# Substitutions in a minibinder against a bacterial ester cyclase

The target is a bacterial ester cyclase.

Target sequence: MTDGTLQATGVNEQDLATLNTFYKAFAGHPDLLDDCVTADWQDIPLAPDQEPGREGAKPLISGFSAVFADLKIEIIEMIGMPGKIAVRGVMTGRHIGELFGVAPTGKSFSLPIHEFHTIENGRLTQTWHMEDWLGWFAQMGAWPLSK

Starting binder sequence: MKEYTEEELREYKESGMFSLNDALRFAEKLKKVEDPKIIEIIEFFIENNKATAKEAAKELGVDESEAEKAEEKYLEILKEVLEEN

The two are predicted to dock like this:
Amino acid sequence: MTDGTLQATGVNEQDLATLNTFYKAFAGHPDLLDDCVTADWQDIPLAPDQEPGREGAKPLISGFSAVFADLKIEIIEMIGMPGKIAVRGVMTGRHIGELFGVAPTGKSFSLPIHEFHTIENGRLTQTWHMEDWLGWFAQMGAWPLSK
Amino acid sequence: MKEYTEEELREYKESGMFSLNDALRFAEKLKKVEDPKIIEIIEFFIENNKATAKEAAKELGVDESEAEKAEEKYLEILKEVLEEN
Repeated sequence: MTDGTLQATGVNEQDLATLNTFYKAFAGHPDLLDDCVTADWQDIPLAPDQEPGREGAKPLISGFSAVFADLKIEIIEMIGMPGKIAVRGVMTGRHIGELFGVAPTGKSFSLPIHEFHTIENGRLTQTWHMEDWLGWFAQMGAWPLSK
Repeated sequence: MKEYTEEELREYKESGMFSLNDALRFAEKLKKVEDPKIIEIIEFFIENNKATAKEAAKELGVDESEAEKAEEKYLEILKEVLEEN
């Protein structure tokens, strides 16, 4: 029986381990980026005030960890070929700290994520990403529509 | 600079996928909308990004014309956000 194993079509074992480490890093373990991305890794696009590169992302991860309790990122689907991997995932957590001027709501959330990575020698070199951020603000019910 | 057609804007809306920066700019423009009924309907479209104006009107108990107006406002804001970059 092969059920229960993530089918990462076109993704070798080394690259799968790299991607799993990457999503653990972004779920609140910023130093794990040292193990899965290059120093000049490109996070595309940058968030407001994010500096480029591996080191620039670490404060972003720490910031989300401070405002989101129970932060997790689940890989829903992974498809790849040599050097290129696409991920459909979801970030979940609970909003417990001030973010963008929105006081903590205590609400749980689900944030869909679509990402495209480039990878060389077991380390990510680029991540192109989009997320349902408008949906997140709507789920919180507090920004910018809180009056 | 790309100009977006109405169909492209609807596809973007239905995708639900925005950079954080675009979402923040959308939110800034949404704050300028004066009619709270329009904002409420836009919030419904944000949470139900594939819903039609007819479906929103039925679910919220508002006139279909008000839901159409809100959708047009949503697409107007989205166009401004996408084209200002």

All structures and binding outcomes described here are computed predictions, not measurements from an assay.

## Helix 2 and the loop leading into it

L20E is worth a look, because it is predicted to impair binding relative to the starting design, our first baseline. It replaces a hydrophobic leucine in the binder's helix 2 with a charged glutamate. Neither sequence is placed reliably on the target, so their contacts cannot explain the difference.

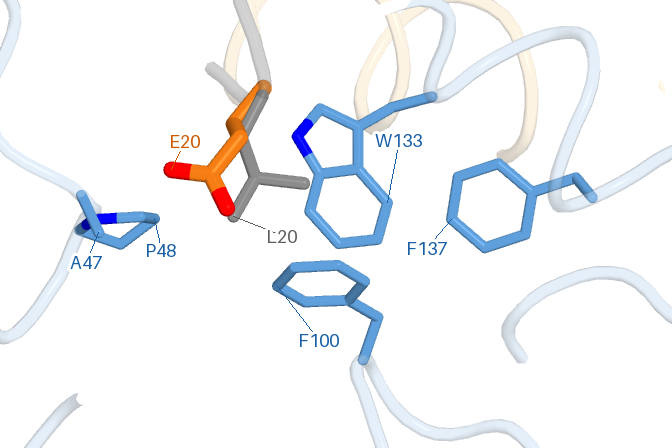
L20E near target P48, F100, W133 and F137, with the old side chain gray, the new one orange and target residues blue. Each close-up shows one of several predicted models, with close polar atoms joined by dashes; the text follows the consensus of the predictions, so the two can differ.

Against the baseline, F18L is predicted to make a better binder. The complex now takes a definite shape, in which the binder's loop residue L18 touches target L134 and forms a backbone-to-backbone hydrogen bond with target E131. Phenylalanine has the same backbone atoms, so leucine probably helps through fit, letting the loop lie close enough to bond. F18L is carried forward.

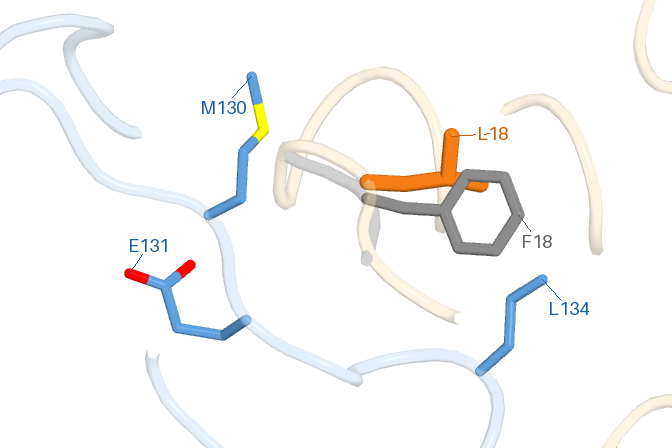
F18L beside target M130, E131 and L134.

## Along the face of helix 2

The A23L/L30V variant loses much of its predicted affinity. In the baseline's helix 2, A23 rests against target L134 and L30 against target W143, whereas the variant has no dependable placement. Leucine may crowd position 23, or the shorter valine may fail to reach the tryptophan, but the effects cannot be separated.

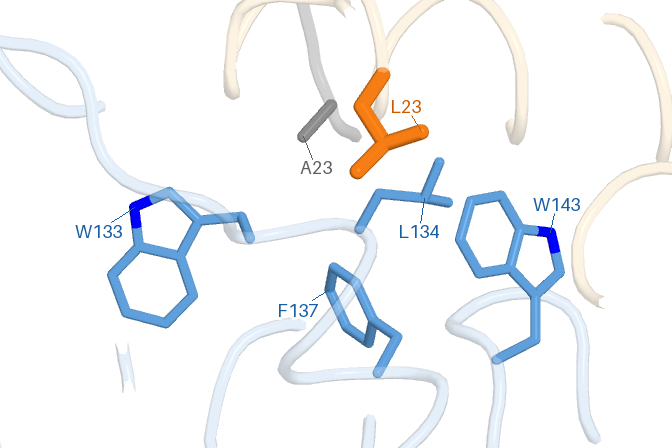
A23L among target W133, L134, F137 and W143.

The sequence containing L24E is expected to bind far more loosely. Binder L24, also in helix 2, sits against target F100, F137 and P144. Burying a carboxylate among these nonpolar rings would cost it its contact with water, which may be why the binder no longer docks convincingly.

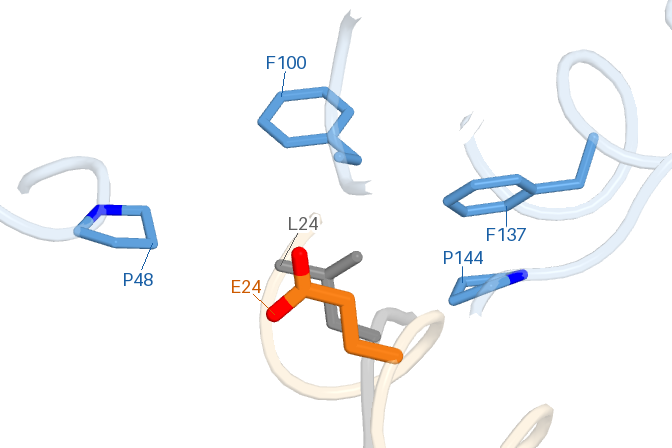
L24E near target F100, F137 and P144.

L24K deserves attention because it sharply impairs modelled binding. The charge is now positive, yet the binder's placement is again uncertain. This suggests that the patch around target F100 and F137 disfavors charge of either sign.

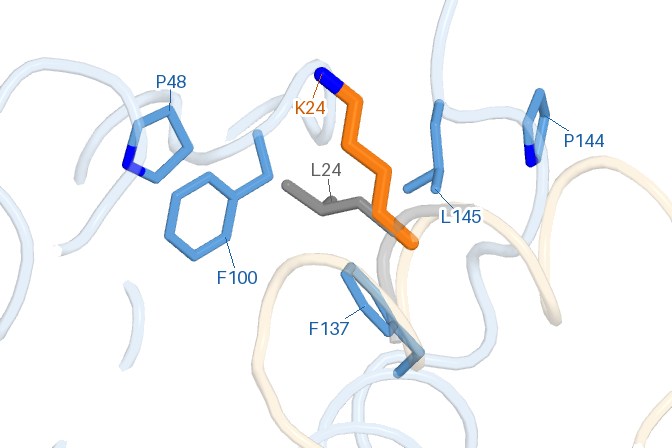
L24K with target F100, F137, P144 and L145.

Compared with the baseline, L24F is predicted to give a much poorer binder. Phenylalanine might seem a natural partner for the target's aromatic rings, but no clear arrangement replaces the leucine's contacts. Hydrophobicity alone is apparently insufficient, and a larger, flat ring may not fit where a branched chain does.

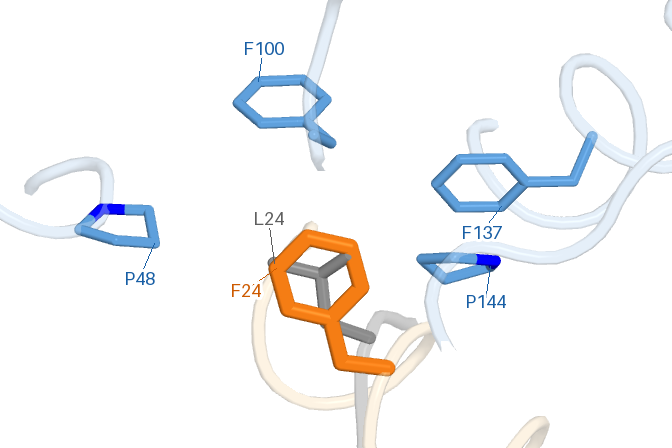
L24F beside target P48, F100, F137 and P144.

## The loop at positions 17 to 19 and the nearby helices

The M17V/L18Y variant suffers a large loss of computed affinity. In the baseline, loop residue M17 reaches across target P112, H114, M130, E131 and D132, while L18 meets target E131 and L134. The variant finds no well-defined position. Valine lacks methionine's reach and tyrosine brings back a bulky ring, so either or both could be responsible.

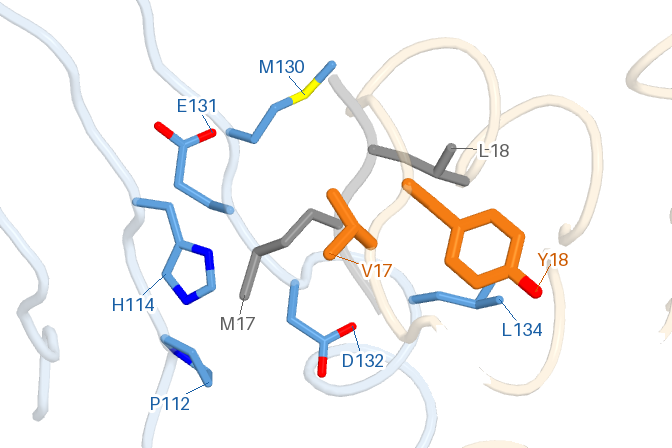
M17V/L18Y with target P112, H114, M130, E131, D132 and L134.

The sequence containing L24D is predicted to bind much less tightly. The helix 2 leucine's contacts with target F100, F137 and P144 give way to an unresolved interface. Aspartate is close to leucine in size but charged, so it probably meets the same difficulty as glutamate and lysine.

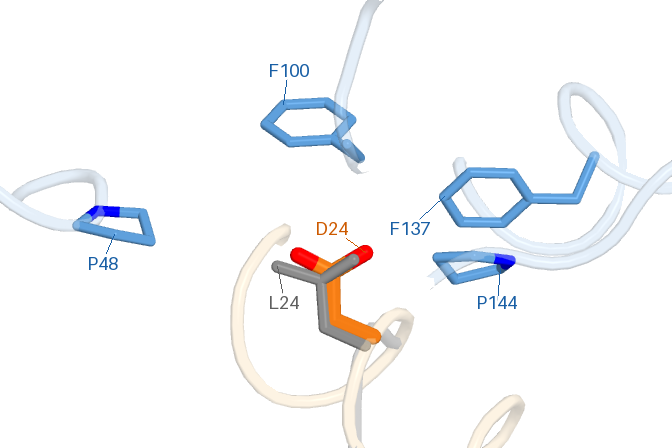
L24D, laid onto the earlier design's pose, near target F100, F137 and P144.

M17R/I46M is worth examining, because it greatly weakens predicted binding. Arginine brings charge to the loop site facing target H114 and M130. In the binder's helix 3, flexible methionine replaces an isoleucine that leans on target L134 and W143. The variant cannot be placed with confidence, and neither substitution can be singled out.

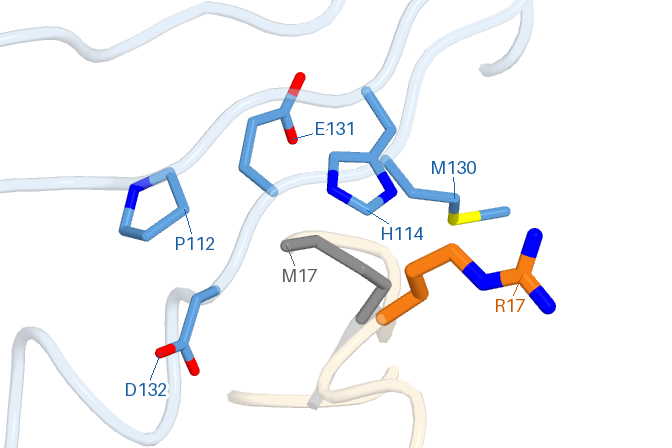
M17R, laid onto the earlier design's pose, near target P112, H114, M130 and D132.

Against the baseline, F26I is expected to leave a poorer binder. F26 in the binder's helix 2 lies against target L134, and with isoleucine the docking becomes uncertain. The smaller side chain may not span the gap that the ring fills.

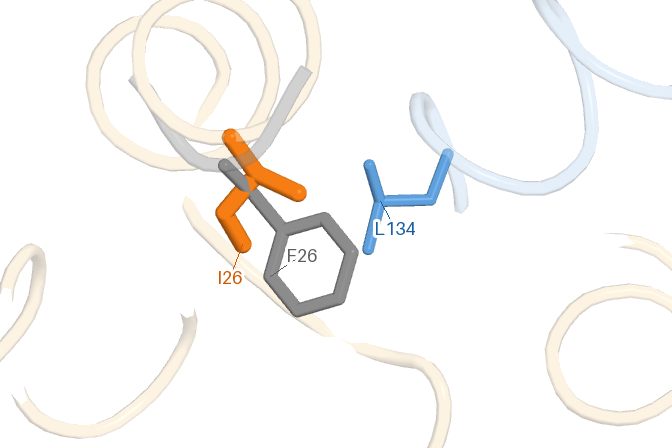
F26I next to target L134.

The L18F/S19E variant loses predicted affinity. The baseline loop meets target E131 and L134 through L18 and target M130 through S19, but the variant has no reliable binding geometry. L18F alone would restore the starting sequence, already computed to be weaker, so the loss need not come from the glutamate.

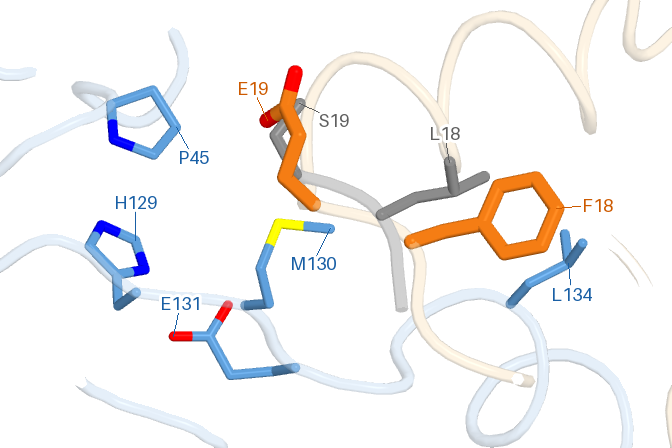
L18F/S19E with target P45, H129, M130, E131 and L134.

## Helix 3, its following loop and the neighboring helix

The sequence containing N49K is predicted to bind far more tightly. Binder N49, in the loop after helix 3, has no persistent contact with the target. Lysine is longer and positively charged, and it forms a salt bridge with target D132, the likely source of the gain. Unlike the nonpolar patch facing position 24, this site offers a lysine an opposite charge. N49K joins F18L in the baseline.

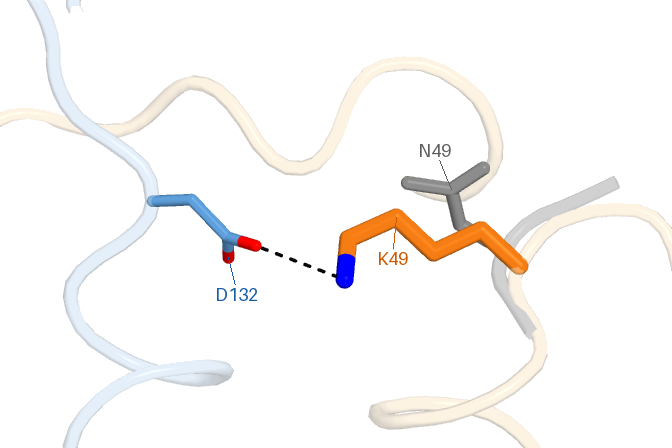
N49K beside target D132.

A23G merits a look, because it reduces modelled binding. In the current baseline, A23 of helix 2 nestles against target W133 and L134, whereas glycine only grazes target L134 and F137. Removing the methyl group probably loosens the packing, and glycine also tends to destabilize helices.

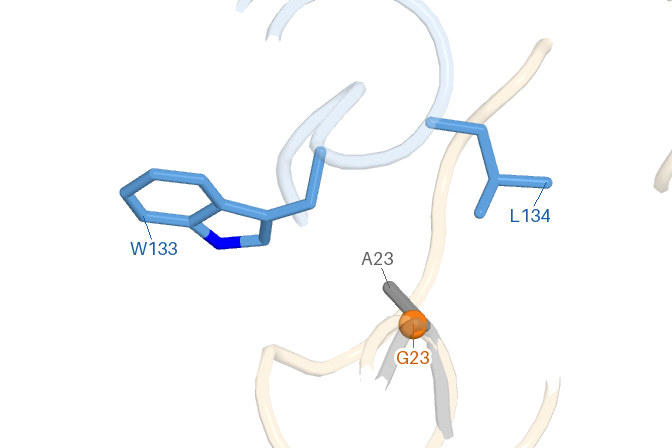
A23G near target W133 and L134.

Relative to the baseline, P36E/E43V is predicted to yield a better binder. Both positions are in the binder's helix 3, and residue 36 makes no lasting target contact before or after. V43 keeps the glutamate's contact with target W143 but gives up its hydrogen bond to that residue. A hydrogen bond from binder N21 to the backbone of target L46 also disappears. Valine may suit the tryptophan's nonpolar surface, or P36E may act through the helix itself, but the contacts do not explain the gain. Both substitutions are carried forward.

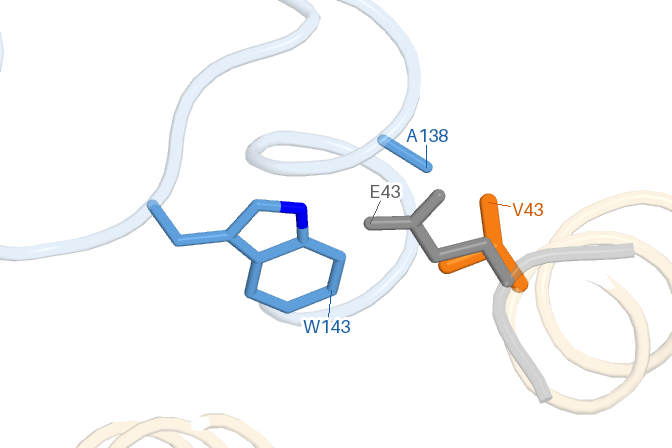
E43V with target A138 and W143.

## The target surfaces around H114 and F100

The M17N variant loses a great deal of computed affinity. In the binder's loop, asparagine still touches target H114 and M130 and even adds a hydrogen bond to H114. However, it lacks methionine's contacts with target P112, E131 and D132. The new bond apparently cannot make up for the broad coverage of a long, nonpolar chain.

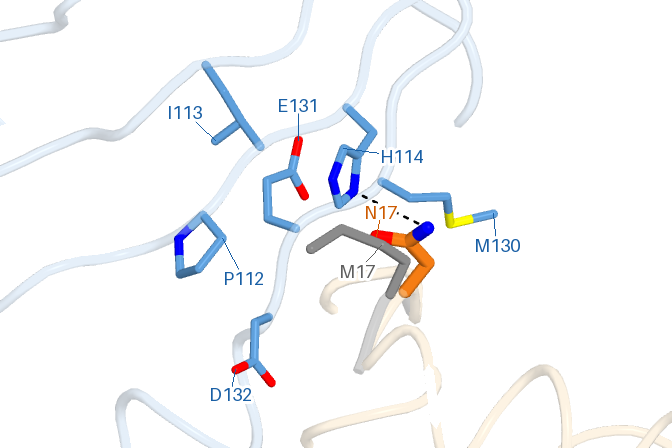
M17N among target P112, H114, M130, E131 and D132.

The sequence containing L24H is expected to bind more loosely. Histidine touches target F100 and F137, as leucine does, but its neighbors in helix 2 change partners. Binder L20, A23 and A27 gain contact with target F137, while L20 loses target P48 and A27 loses target P144. The more polar, flat ring may nudge the helix into a less favorable seat.

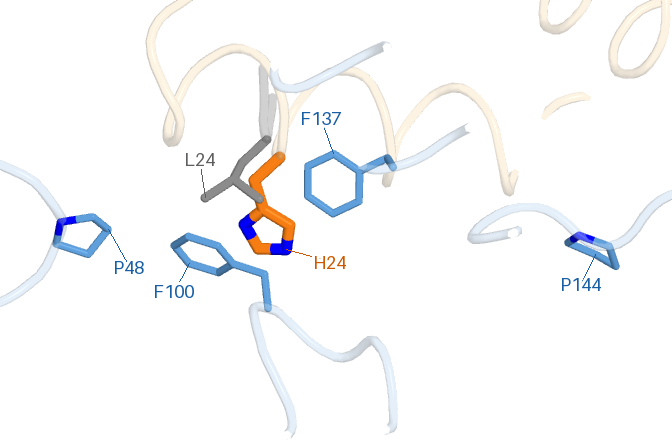
L24H near target P48, F100, F137 and P144.

## The interface as a whole

The best design in the series carries F18L/P36E/E43V/N49K. It is predicted to bind far better than the starting design, and its interface is modelled with confidence.

Final binder sequence: MKEYTEEELREYKESGMLSLNDALRFAEKLKKVEDEKIIEIIVFFIENKKATAKEAAKELGVDESEAEKAEEKYLEILKEVLEEN

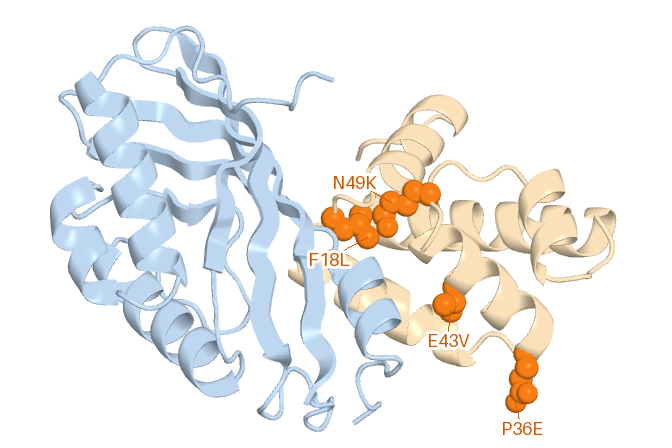
The final complex, with the target pale blue, the binder pale orange and side chains that differ from the start as orange spheres.

The predictions favor a closely fitted, mostly nonpolar interface. In the binder's loop, they prefer a long methionine at 17, reaching from target P112 and H114 to M130 through D132. Beside it they prefer leucine over phenylalanine at 18, with its backbone bonded to target E131.

In helix 2, they favor leucine at 20 against target P48, F100 and W133, alanine at 23 against target W133 and L134, leucine at 24 against target F100 and F137, and phenylalanine at 26 against target L134. Binder A27, L30, V43 and I46 give target W143 nonpolar partners, although no variant isolates their contributions. The clearest place for charge is binder position 49, where lysine pairs with target D132.

The predictions argue against glutamate at binder position 20, charged or aromatic residues at 24, and smaller replacements such as asparagine at 17, glycine at 23 or isoleucine at 26.